Antibody Fv design against bacterial F0F1 ATP synthase subunit epsilon

Target, whose residues carry no prefix: MKTRVLTIYEKLFEGEAKEVILPGCDGEVCVLDFHQPFLYRLRSGYVKLRTASSAMPGQERNIFIKDGVAALQDNSLDILVEG

Starting Fv, with heavy (H:) and light (L:) chains each numbered sequentially: VH: QVQLQQSGPGLVKPSGTLSLTCAVSGASVSSSYSNSWVRQSPGRGLEWIGGIYSGGITKYSPSLKSRVTMSVDQPKNQFSLHLTSVTAADTAVYYCARLGLLRSYWGQGTLVTVSS VL: DIQLTQSPSSLSVSVGDRVTITCRASQAIGIWLAWYQQKPGKAPKLLLYAAAFLASGVPSRFSGSGSGTDFTLTISSLQPEDFATYYCQHRSADNFFGGGTKVEIK

All structures and outcomes here are computed, and none has experimental confirmation.

Round 1. For the H:L101I variant, we'd expect stronger binding than the starting design's. In CDR-H3, H:Leu101 packs against Thr7, Ile8 and Leu80. Isoleucine keeps these, reaches Val81 and Glu82, and makes a backbone hydrogen bond to Glu82 as H:Arg103 loses its own. Its β-branched shape probably fits this strand better. The swap enters the parent sequence.

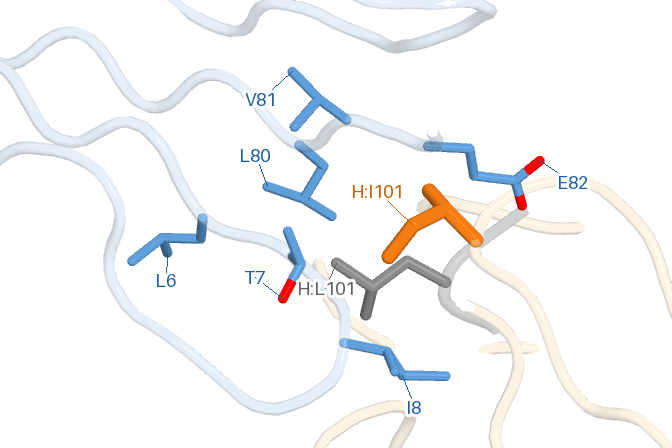
H:L101I beside Thr7, Ile8 and Leu80 to Glu82, with the old side chain gray, the new one orange and target residues blue. Here and below, any dashes link polar atoms that lie close in one sampled model; the text counts only contacts that most of the models share.

Round 2. Binding under L:I31V+L:F53L is predicted to improve. In CDR-L1, valine only grazes Ala71, where isoleucine packed. In CDR-L2, leucine keeps the phenylalanine's contacts with Leu39 and Val69 but releases Tyr40 and Arg41. H:Leu102 and L:Trp32 gain contact with Val69, so smaller side chains may let their neighbors settle closer. Neither swap can be credited alone, and both carry forward.

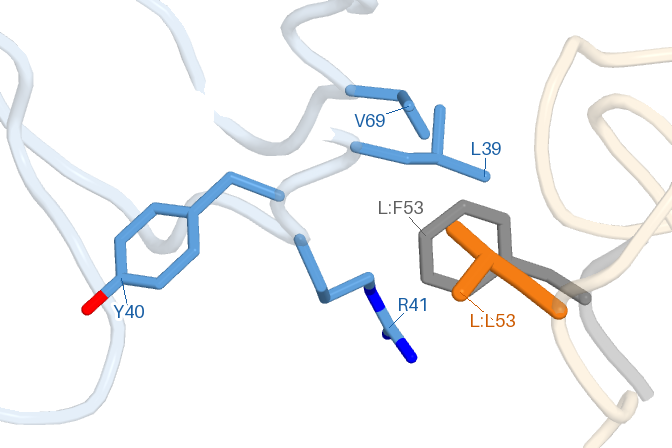
L:F53L with Leu39, Tyr40, Arg41 and Val69.

Round 3. In the model, H:I101L appears to compromise binding. Leucine regains Ile8 and retains the backbone hydrogen bond to Glu82, but no longer packs against that residue. Both isomers make the bond here, so side-chain shape is the likelier reason to keep isoleucine.

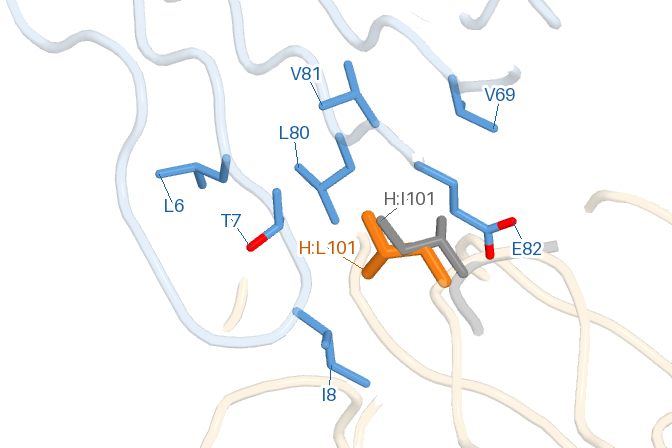
H:I101L among Thr7, Ile8 and Leu80 to Glu82.

Round 4. The computed effect of L:Y49D on binding is detrimental. This framework tyrosine hydrogen-bonds to Arg41 and lies against both it and Val69. Aspartate could in principle pair with the arginine, but makes no stable contact, probably because it is too short. H:Tyr33 also loses its hydrogen bond to Glu82, and the tyrosine at L:49 stays.

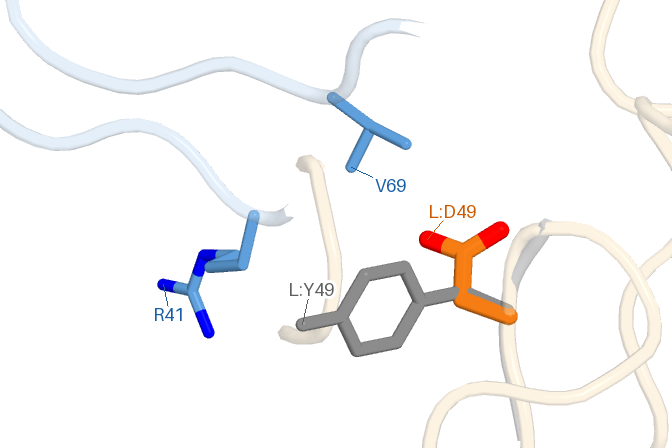
L:Y49D with Arg41 and Val69.

Round 5. With H:S54T+L:A50R+L:L53P, the predicted association deteriorates sharply. In the parent sequence, H:Ser54 in CDR-H2 grazes Tyr9, while L:Ala50 in CDR-L2 sits lightly beside Leu39 and Val69, which L:Leu53 covers. The variant has no reliable pose to inspect. Arginine may crowd this hydrophobic patch, or proline may distort the loop. All three swaps are dropped.

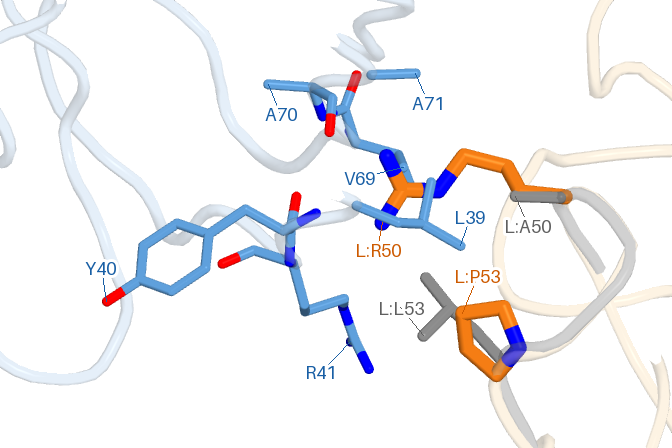
L:A50R+L:L53P, laid onto the parent's pose, near Leu39, Arg41 and Val69.

Round 6. For L:A50I, we'd expect much weaker binding than the parent's. Isoleucine packs against Val69 and Leu80, going beyond alanine's light touch, but L:Trp32 loses Val69 and Ala71, and H:Ile57 loses Tyr9. Even hydrophobic bulk seems to displace neighbors here, so alanine stays.

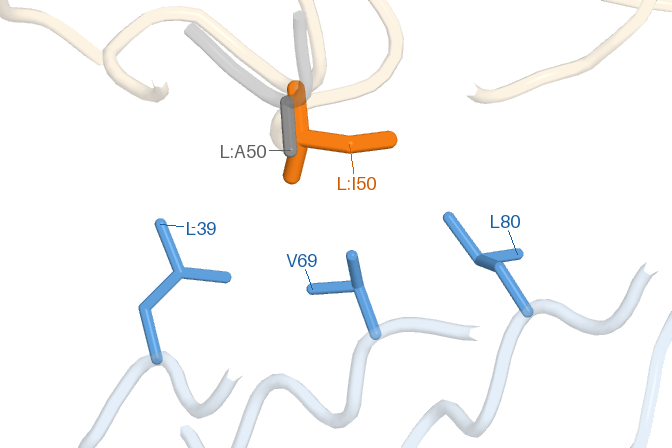
L:A50I with Leu39, Val69 and Leu80.

Round 7. Binding under H:S32V+L:A50K is predicted to be severely impaired, and the pair is discarded. The model cannot place the variant with confidence. Valine lacks the hydroxyl with which H:Ser32, in CDR-H1, bonds to the Gly83 backbone. Lysine again enlarges L:50, consistent with limited room there, though either swap could be responsible.

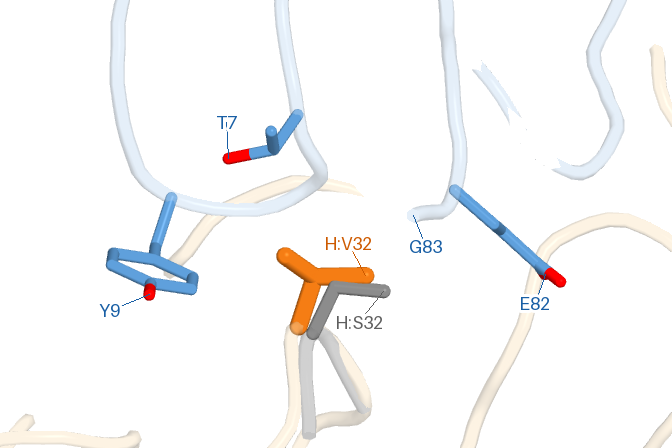
H:S32V, laid onto the parent's pose, near Thr7, Tyr9, Glu82 and Gly83.

Round 8. In the model, H:S32N+H:I101L+L:S92K appears to weaken binding. Asparagine loses the serine's hydrogen bond to Gly83, and leucine gives up packing on Val81 and Glu82. In CDR-L3, lysine replaces a serine that grazes Ile8 and brings positive charge near Arg4. Each is a plausible cost, though only the leucine has been tested alone. None is kept.

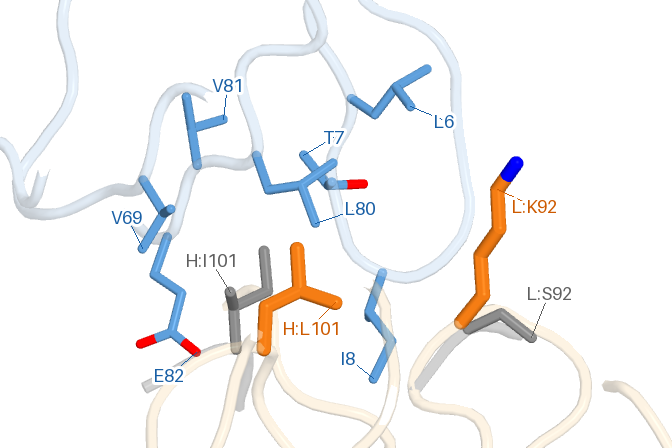
H:I101L+L:S92K with Thr7, Ile8 and Leu80 to Glu82.

Round 9. The computed effect of H:Y53R+H:I101Q+L:S92D is strongly detrimental. Arginine in CDR-H2 keeps Tyr9 and forms a salt bridge with Glu10, but loses Ile8. Glutamine hydrogen-bonds to the Thr7 backbone while giving up packing on Val81 and Glu82, and aspartate only brushes Tyr9. The new polar bonds apparently do not repay the lost packing, and the parent sequence stands.

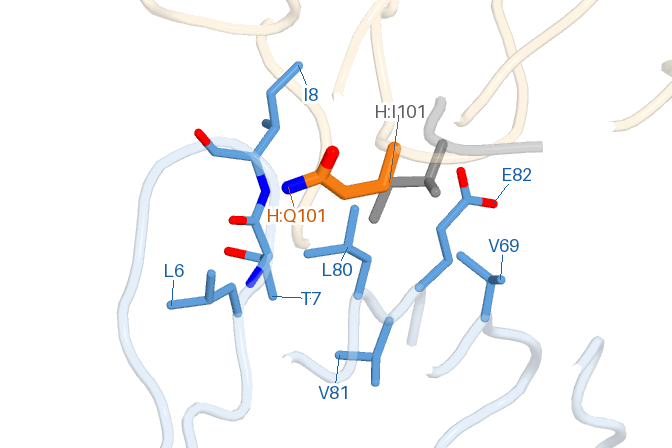
H:I101Q among Thr7, Ile8 and Leu80 to Glu82.

Round 10. With H:L99I+H:I101K+L:S92Q, modelled association deteriorates greatly. H:99 in CDR-H3 and L:92 remain at the fringe of Ile8. Lysine at H:101 loses Val81 and both the packing and backbone bond with Glu82, forming no salt bridge in return. A charge beside Ile8 and Leu80 is the likeliest cost, although it is not isolated. The set is dropped.

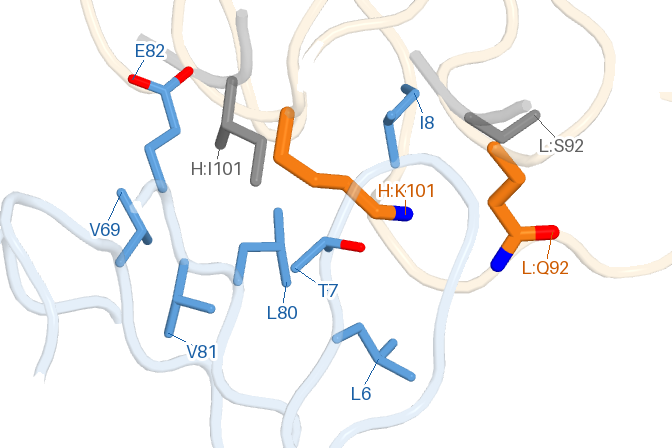
H:I101K+L:S92Q with Thr7, Ile8 and Leu80 to Glu82.

Round 11. For H:Y53L+L:W32L+L:L53F, we'd expect binding on par with the parent's. Leucine at H:53 keeps Tyr9 but loses Ile8. In CDR-L1, leucine retains Leu80 while shedding the tryptophan's contacts with Val69, Ala71 and Asp78. Phenylalanine regains Tyr40 and Arg41. Gains and losses may cancel, or these contacts may matter little. The parent sequence is unchanged.

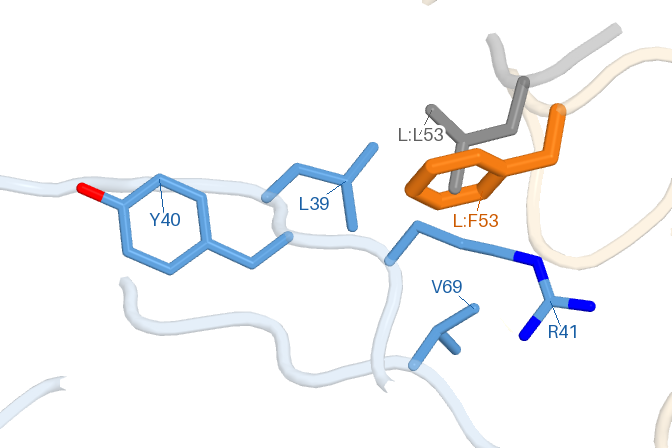
L:L53F with Leu39, Tyr40, Arg41 and Val69.

Round 12. Binding under H:Y53W+H:L102Y+L:S92G is predicted to be badly impaired, with no dependable pose. H:Leu102 normally nestles among Arg41, Asp67, Gly68 and Val69, where tyrosine may not fit. Tryptophan also adds bulk by Ile8 and Tyr9, and glycine may loosen CDR-L3. The cause is unresolved, and none is retained.

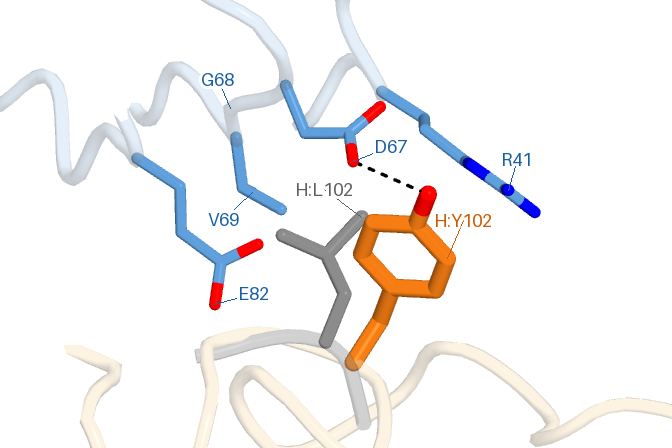
H:L102Y with Arg41, Asp67, Gly68, Val69 and Glu82.

Round 13. In the model, H:Y33I appears neutral for binding. Isoleucine in CDR-H1 still packs against Glu82 but cannot make the tyrosine's hydrogen bond, and H:Arg103 loses its salt bridge to that residue. These polar links seem dispensable, perhaps because water competes for them. With no gain, tyrosine stays.

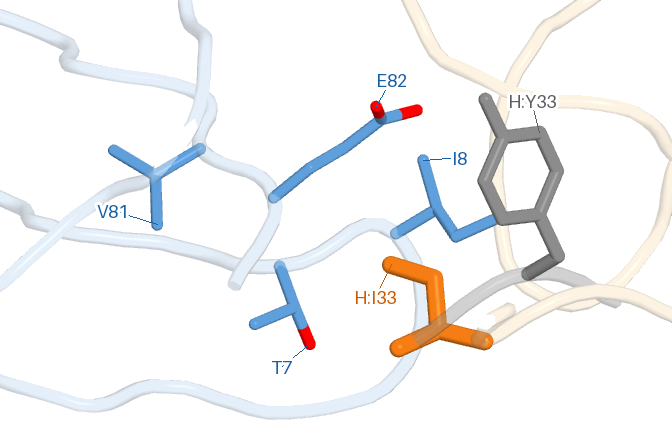
H:Y33I with Thr7, Ile8, Val81 and Glu82.

Round 14. The computed effect of H:I101E on binding is unfavorable. Glutamate keeps Leu80 and the backbone bond to Glu82 but loses packing on Thr7, Val81 and Glu82. A carboxylate is probably a poor match for a hydrophobic site next to an acidic residue, and isoleucine remains.

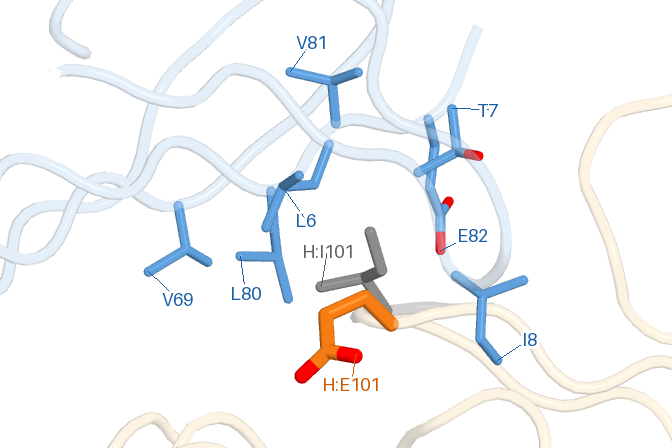
H:I101E among Thr7, Ile8 and Leu80 to Glu82.

Round 15. With H:S54P+H:L99F+L:W32Q, the predicted association improves greatly. Proline packs against Tyr9, which serine only grazed, and may stiffen CDR-H2. Phenylalanine, like the leucine before it, hardly reaches Ile8. Glutamine keeps only Leu80 from the tryptophan's footprint, while H:Ile101 gains Ile8 and L:Val31 gains Ala71. These modest shifts neither fully explain the size of the gain nor single out a swap. All three carry forward.

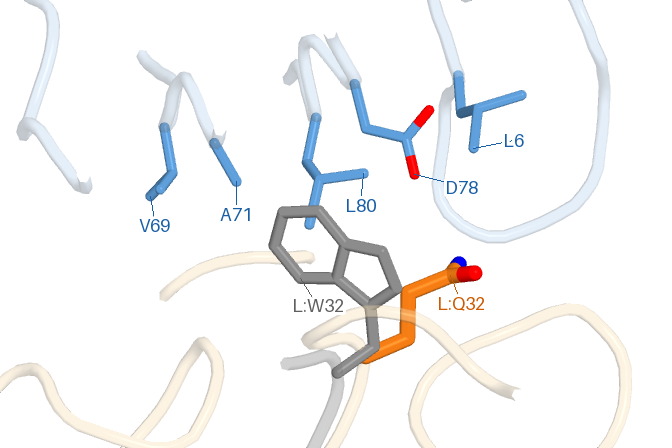
L:W32Q with Leu6, Val69, Ala71, Asp78 and Leu80.

The best design carries H:S54P+H:L99F+H:L101I+L:I31V+L:W32Q+L:F53L. It has a confidently modelled interface and is predicted to bind far better than the starting design.

Final sequence: VH: QVQLQQSGPGLVKPSGTLSLTCAVSGASVSSSYSNSWVRQSPGRGLEWIGGIYPGGITKYSPSLKSRVTMSVDQPKNQFSLHLTSVTAADTAVYYCARFGILRSYWGQGTLVTVSS VL: DIQLTQSPSSLSVSVGDRVTITCRASQAIGVQLAWYQQKPGKAPKLLLYAAALLASGVPSRFSGSGSGTDFTLTISSLQPEDFATYYCQHRSADNFFGGGTKVEIK

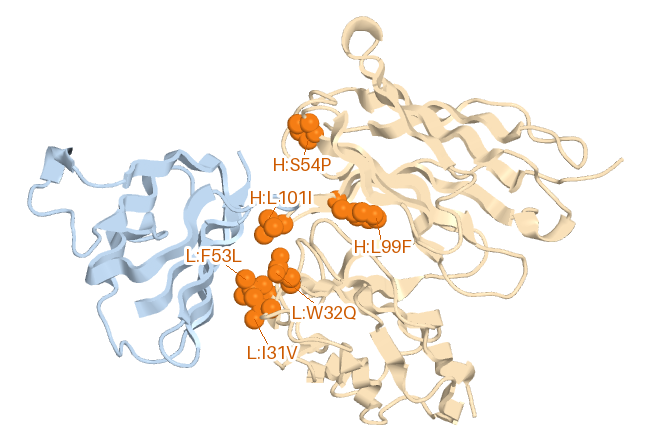
The final complex, with the target pale blue, the binder pale orange and side chains that differ from the start as orange spheres.

The predictions favor a CDR-H3 with compact hydrophobic side chains and backbone hydrogen bonds to Glu82. Isoleucine at H:101, against Ile8 and Leu80 to Glu82, is the best-supported choice. H:Leu102 sits against Asp67 to Val69, and H:Arg103 pairs with Asp67 and Glu82. On the light chain, they favor tyrosine at L:49 to reach Arg41 and a small alanine at L:50 beside Val69.

On evidence from combined swaps, they also favor H:Ser32 for the Gly83 backbone, H:Tyr53 and H:Pro54 against Tyr9, and H:Phe99, L:Val31, L:Gln32 and L:Leu53. H:33 tolerates isoleucine, and L:32 does not need tryptophan. The predictions argue against bulk at L:50, aspartate at L:49, polar or charged side chains at H:101 and, less certainly, a large aromatic at H:102.